# Changes to a minibinder against L-threonylcarbamoyladenylate synthase

The target was L-threonylcarbamoyladenylate synthase from the Parcubacteria group.

Target sequence: MEILSVNLKNPERQVIQEAWRVLRLGGTVVLPTDTVYSLAANAFLESAVRHVFNIKKRPSSRALPLMVRDLDMALRVVYANDKISRIMETVWPGQVSLVLEKRIVVPSAVTGGGNTVALRIPDCFLCWALMSELDFPVVLTSANLSGEEPFVSGQAAYNFFIHDYPRPDLILDVGRLEASKPSTVLDLTTSKPKILRVGPVTPEELLKLTEI

Starting binder sequence: MTNEELLEEILEAIEAVSAVVNALADETIRITRETGDLAKGQEAYEKHRELKAVKQALFRAENRTKRRIAEERRRR

Backbone model:
Amino acid sequence: MEILSVNLKNPERQVIQEAWRVLRLGGTVVLPTDTVYSLAANAFLESAVRHVFNIKKRPSSRALPLMVRDLDMALRVVYANDKISRIMETVWPGQVSLVLEKRIVVPSAVTGGGNTVALRIPDCFLCWALMSELDFPVVLTSANLSGEEPFVSGQAAYNFFIHDYPRPDLILDVGRLEASKPSTVLDLTTSKPKILRVGPVTPEELLKLTEI
Amino acid sequence: MTNEELLEEILEAIEAVSAVVNALADETIRITRETGDLAKGQEAYEKHRELKAVKQALFRAENRTKRRIAEERRRR
């Protein structure tokens, strides 16, 4: 397990290149985001997805969320009508995850055999830079163990995982993130949209933006 | 000219501007992807964030205009 310091707003090219290499080879990366330190892996590689479940001690039946590069990639992994596509354009990049019906290309390992997946485009230049050279969706879930508090820094994540097994392959550390919550989650798979989790975007703000 | 006709012209203008803004936002993604220079990528990313705010304003204006057109049609 390696830890690298990175500048969140002006990330070093060599650090981004190492993250690309690790993800392409099926490894796992902890990185800062616009919400919390998160664990990333190539969503199309079943072994990488299983590694994420094992690191988090997460039941394999619980779906993992995806980071996508852009709306084109989003539409390749989920079904969306015109109204949903406009919601994507309104909330992304941003701190809102949308739950939608997955396309067959999304491995069942990601969703625990379910038919729905959460996805977003984070509002974070580091995430944008990372995704710029990737042609696959990335699992992007909070880096902490299931049910526990987010790590305050990449160093805190390192100090925890160095005594655990399995562990992430690479940690990108920007130091302490400003206090935040995981993303707000909006379920669009039912006849009436439902907010499954309240994060940085309030329910009132979300409803005004999406007009649901 | 009726209120409905005026509102339809306003809606058409909003939709035309939205198409231009969407094309500009797509270009910021392309620049970020094609550049080997992270400073230029950061500039494109910041432009994309600015365009997102404009897209949100246009989306609200479009929906408000559509509601007003529907109201005018019901009053006939």

None of the binders was made or assayed, and all structures and binding effects are computed predictions.

## Step 1: R49D and R60E

R49D and R60E, both in the binder's second helix, were expected to reduce affinity sharply. Arg49 had formed a salt bridge with target Asp123, whereas Arg60 had no stable partner. The variant could not be placed reliably on the target. Repulsion between Asp49 and Asp123 may have contributed, and the starting design remained the running best.

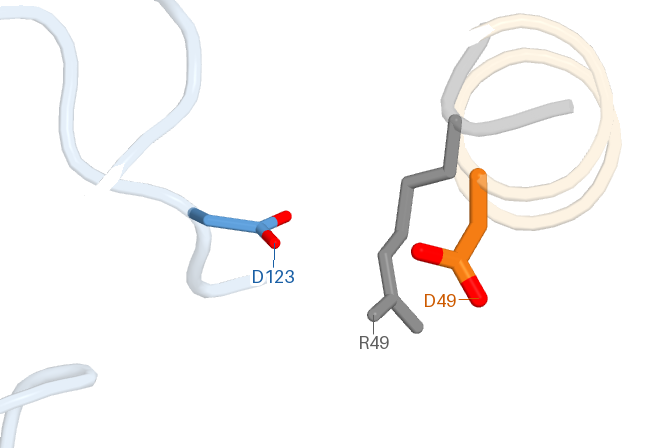
R49D beside target Asp123, with the old side chain in gray, the new one in orange and target residues in blue. Throughout, dashed lines are the polar contacts of just the one model drawn; the discussion ignores those that don't recur across predictions.

## Step 2: L38H and R49K

With L38H and R49K, computed binding went down. Binder Leu38, in helix 2, had rested against target Arg13, and no dependable binding mode emerged for the variant. Histidine is more polar than leucine, and lysine has less reach than arginine, so either change might have been responsible. Neither was kept.

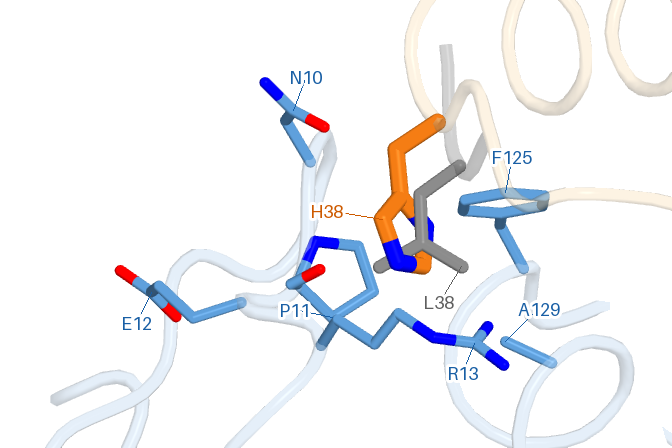
L38H among target Asn10, Pro11, Arg13 and Phe125.

## Step 3: E62Q

E62Q alone was computed to be unfavorable and was dropped. Binder Glu62, in helix 2, had formed a salt bridge with target Arg86, which the similarly sized but neutral glutamine only grazed. Although binder Gln42 gained a hydrogen bond to the backbone of target Lys9, the lost charge pair apparently mattered more.

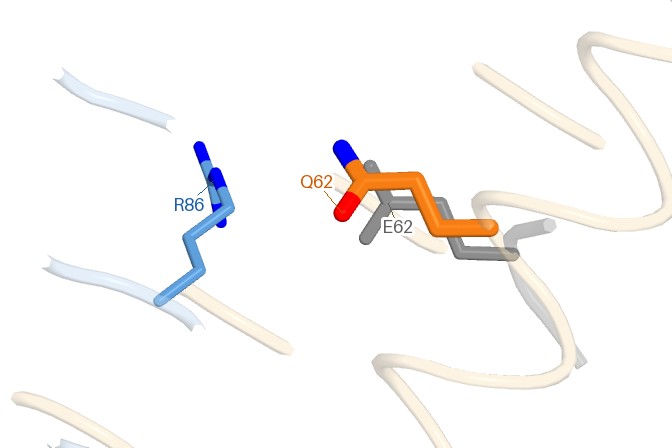
E62Q next to target Arg86.

## Step 4: L38I, Y45F and R60K

Together, L38I, Y45F and R60K were expected to enhance affinity, and the variant became the running best. Binder Ile38 kept the contact with target Arg13 and added Asn10 and Phe125. Phe45, in helix 2, lost the tyrosine's hydrogen bonds to target Asp123 and Cys124 but lay against both, along with Phe125 and Trp128. Lys60 reached target Glu211. Those hydrogen bonds thus seemed dispensable, though no single change could be credited.

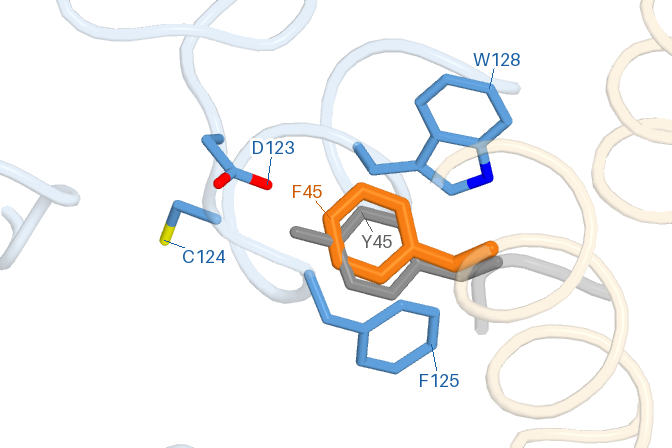
Y45F against target Asp123, Cys124, Phe125 and Trp128.

## Step 5: F59M

Computed binding fell steeply with F59M, which was rejected. In helix 2, the ring of binder Phe59 had touched target Arg86, Thr90 and Thr210, whereas methionine retained only Arg86. Binder Lys52 and Gln56 also lost packing against target Val91 and Thr90, respectively. A flexible chain probably covered this surface less well than a broad, rigid ring.

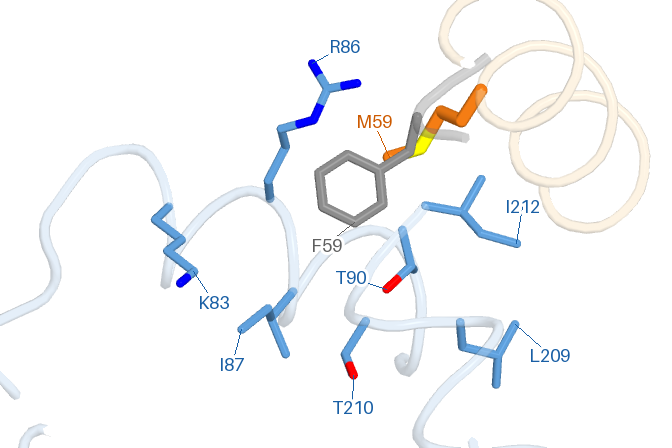
F59M near target Arg86, Thr90 and Thr210.

## Step 6: E62D and R67E

The variant carrying E62D and R67E was expected to be a much weaker binder and was set aside. Binder Asp62 preserved the salt bridge to target Arg86, but reversing the charge at position 67, further along helix 2, abolished the one to target Glu211. That made R67E the likelier cause, although the shorter Asp62 could also have shifted the binder.

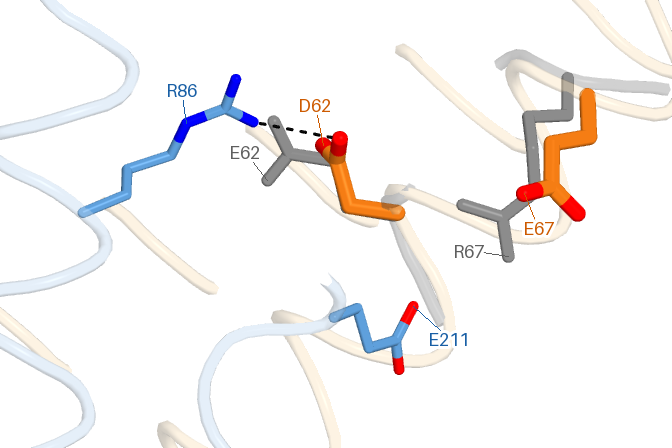
E62D and R67E with target Arg86 and Glu211.

## Step 7: N22K and I38D

N22K with I38D was computed to be strongly unfavorable, leaving the running best unchanged. In helix 1, binder Lys22 turned a marginal contact with target Glu89 into a salt bridge. Asp38, however, kept only target Asn10, losing Arg13 and Phe125. A small charged group was probably a poor substitute for nonpolar packing, even near an arginine.

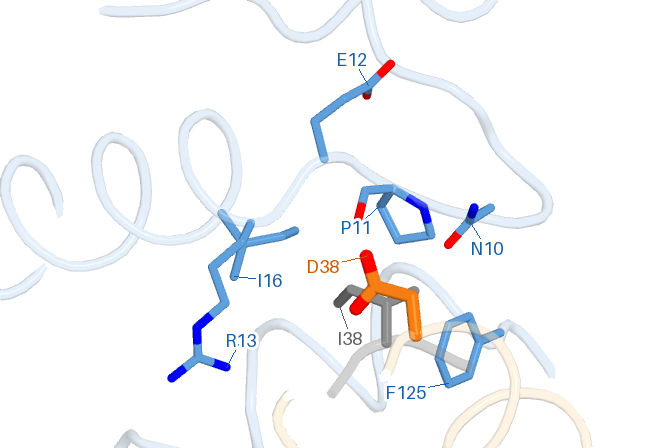
I38D near target Asn10, Arg13 and Phe125.

## Step 8: R33H, F45W and R49T

A large drop in computed binding followed R33H, F45W and R49T, and none was retained. Binder Arg33, in helix 1, had touched target Ser132 and sat near the like-charged Arg69. The variant's placement was too uncertain to assign contacts. Tryptophan may have crowded the site of Phe45, and threonine could not replace the charge of Arg49 opposite target Asp123.

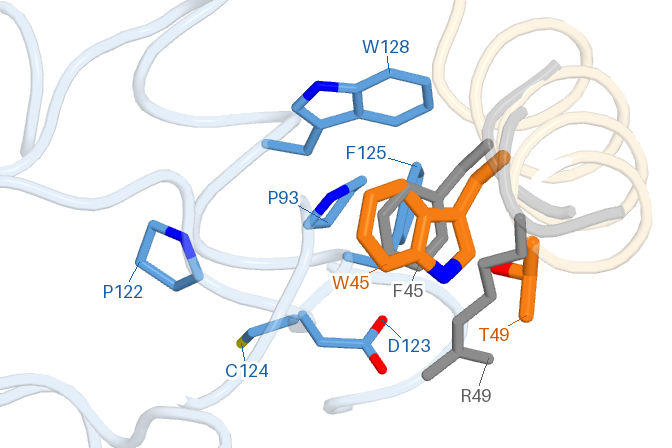
F45W and R49T around target Asp123, Cys124, Phe125 and Trp128.

## Step 9: N22F, F59Y and E62L

The combination of N22F, F59Y and E62L was expected to reduce affinity greatly and was discarded. Binder Phe22 found no lasting partner, Leu62 gave up the salt bridge to target Arg86, and Tyr59 touched Arg86 but not Thr90 or Thr210. These losses echoed steps 3 and 5 and apparently outweighed gains elsewhere, including a salt bridge between binder Arg33 and target Asp70.

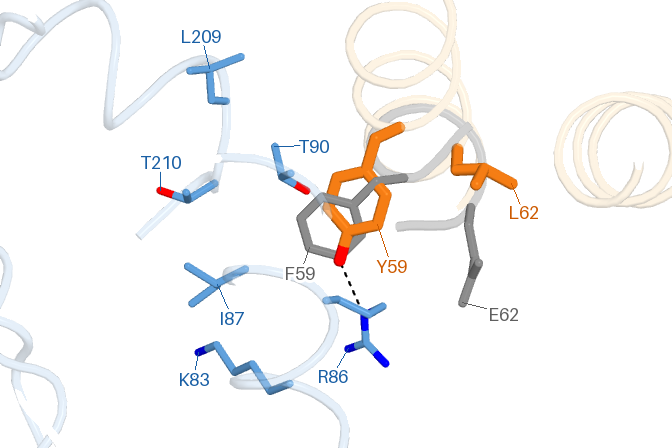
F59Y and E62L near target Arg86, Thr90 and Thr210.

## Step 10: F45I and K60I

F45I and K60I sent computed binding far down and were not adopted. No trustworthy arrangement of the complex was found. Isoleucine probably could not reproduce the flat face that binder Phe45 offered target Phe125 and Trp128, though replacing Lys60 also removed a positive charge beside target Glu211.

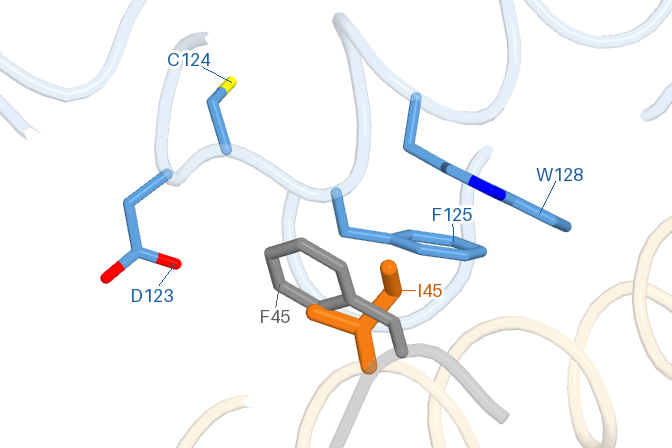
F45I beside target Cys124, Phe125 and Trp128.

## Step 11: G36D, I38D and K52D

G36D, I38D and K52D were computed to be highly unfavorable together and were dropped. Binder Gly36, in the loop between the helices, had only brushed target Arg13. Lys52, in helix 2, had lain along target Val91, Trp92 and Pro93, hydrogen bonding to the Val91 and Pro93 backbone. The variant's position was unresolved, but aspartate cannot donate such bonds, and I38D had already accompanied a predicted loss.

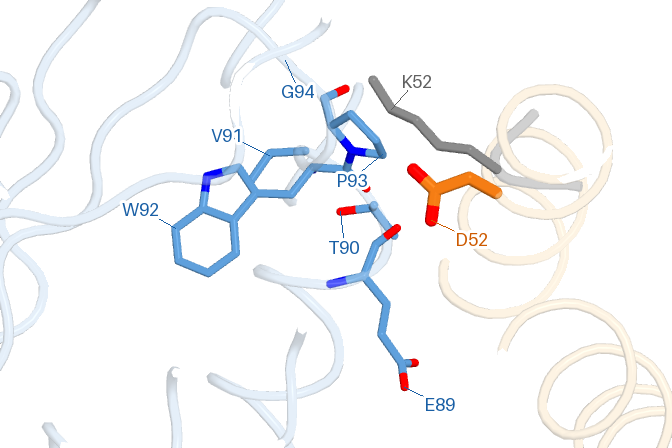
K52D near target Val91, Trp92 and Pro93, with the variant laid onto the earlier design's pose.

## Step 12: Q42D and F45L

With Q42D and F45L, the design was expected to be a far weaker binder, so the running best stood. Binder Gln42, in helix 2, had touched target Phe125 and hydrogen bonded to the Lys9 backbone. The variant had no well-defined binding mode. Losing the ring at position 45 or adding a charge near Phe125 could each have contributed.

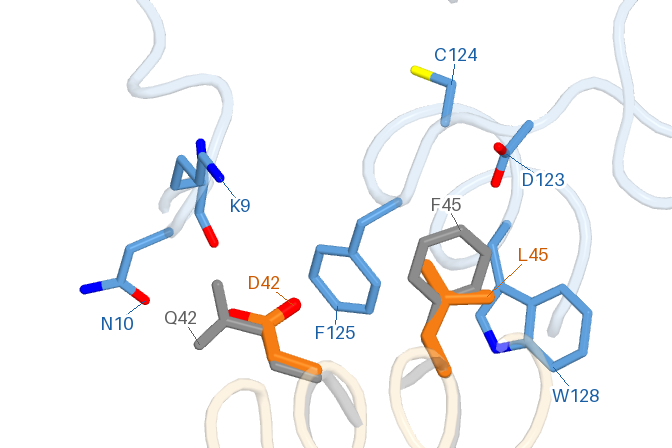
F45L and Q42D near target Lys9, Phe125 and Trp128, with the variant superposed on the earlier design's pose.

## Step 13: E15A and K55R

Computed binding went up with E15A and K55R, and both were carried forward. Binder position 15, in helix 1, made no consistent target contact before or after. In helix 2, Lys55 had only skimmed target Glu89 and Thr90, whereas Arg55 settled against Glu89. Binder Thr32 also gained contact with target Ser132. Arginine's reach may have helped, as might alanine's preference for helices.

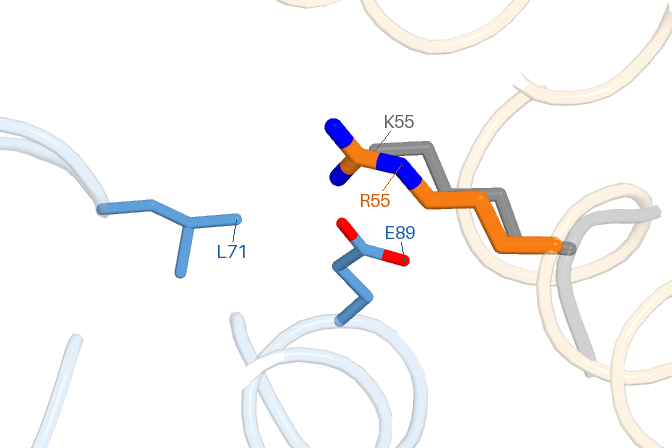
K55R beside target Glu89.

## Step 14: R33Q and I38F

R33Q and I38F were expected to reduce affinity substantially and were not kept. Binder Phe38 added target Pro11, Ile16, Trp20 and Ala129 to the Arg13 and Phe125 that isoleucine had touched. Gln33 exchanged contacts with target Ser132 for a hydrogen bond to Asp70, while binder Thr32 lost its Ser132 contact and its hydrogen bond to Trp128. Either change may have displaced helix 1, offsetting the broader packing.

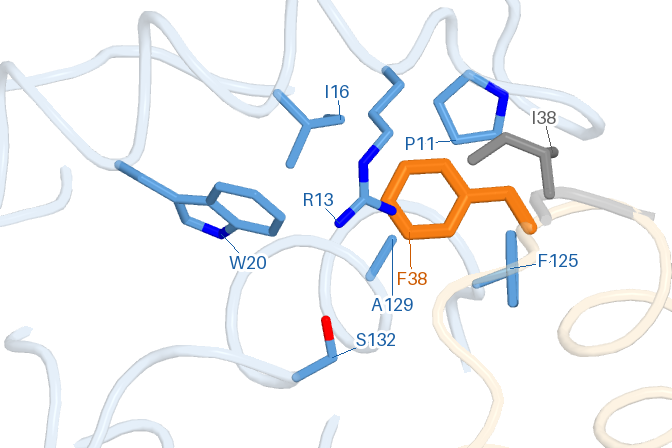
I38F among target Pro11, Arg13, Ile16, Trp20, Phe125 and Ala129.

## Step 15: T32I

T32I by itself was computed to be favorable and entered the running best. In helix 1, binder Thr32 had hydrogen bonded to target Trp128 and touched Ser132. Ile32 instead nestled against Phe125, Ala129 and Ser132, with its backbone hydrogen bonded to target Arg13. Binder Ala25 and Thr28 now met Trp128. The larger nonpolar side chain probably seated the helix better, despite a few contacts lost elsewhere.

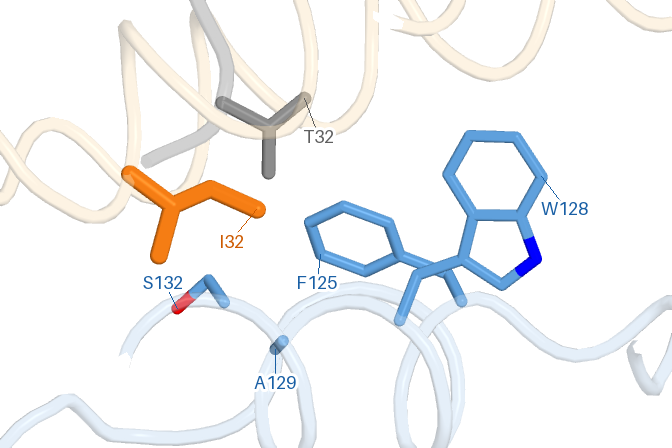
T32I against target Phe125, Trp128, Ala129 and Ser132.

## Step 16: E9V, I29F and Q42G

E9V, I29F and Q42G left computed binding essentially unchanged and were not carried forward. In helix 1, binder position 9 still had no regular partner, and Phe29 met the same target residues as Ile29: Arg69, Trp128 and Ser132. Gly42 nearly lost contact with target Phe125. These positions seemed tolerant, although opposing effects could have cancelled.

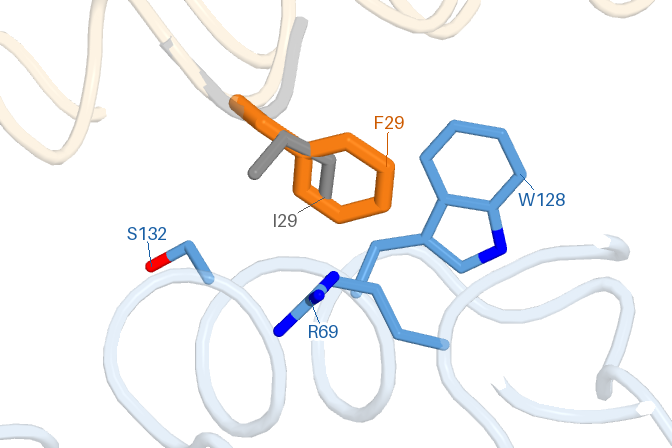
I29F beside target Arg69, Trp128 and Ser132.

## The final design and what the predictions favored

The best design came from step 15 and carried E15A, T32I, L38I, Y45F, K55R and R60K. It had a confidently modelled interface and was expected to be a much stronger binder than the starting design.

Final binder sequence: MTNEELLEEILEAIAAVSAVVNALADETIRIIRETGDIAKGQEAFEKHRELKAVRQALFKAENRTKRRIAEERRRR

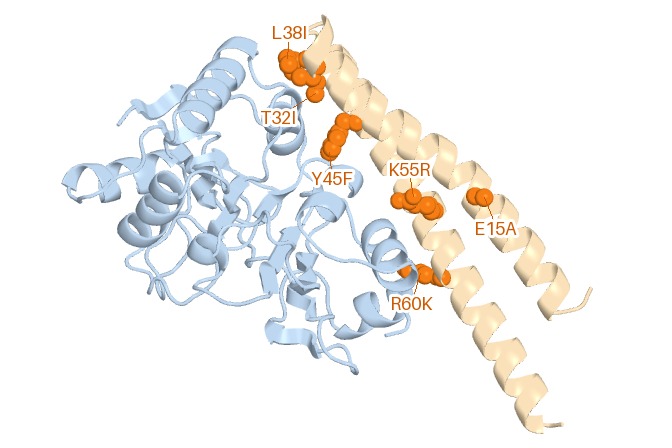
The final complex, with the target in pale blue, the binder in pale orange and side chains that differ from the start as orange spheres.

The predictions favored nonpolar coverage of target Phe125, Trp128 and their neighbors, with isoleucine at binder positions 32 and 38 and phenylalanine at 45. A second phenylalanine, at 59, suited target Arg86 and Thr90. Single changes supported Ile32, Phe59 and Glu62, while the other preferences rested on combined changes and contacts.

Among polar groups, the models favored an acid at binder position 62 for target Arg86, and basic side chains at 49, 60 and 67 for target Asp123, Glu205 and Glu211, respectively. Binder Lys52, Arg55 and Gln56 donated hydrogen bonds to the target backbone at Pro93, Glu89 and Thr90.

The predictions argued against removing or reversing the charges at binder positions 49, 62 and 67, placing aspartate at 38 or 52, and replacing Phe59. Variants with isoleucine, leucine or tryptophan at 45 also fared poorly, as did the one with phenylalanine at 38, despite its wider contact with the target.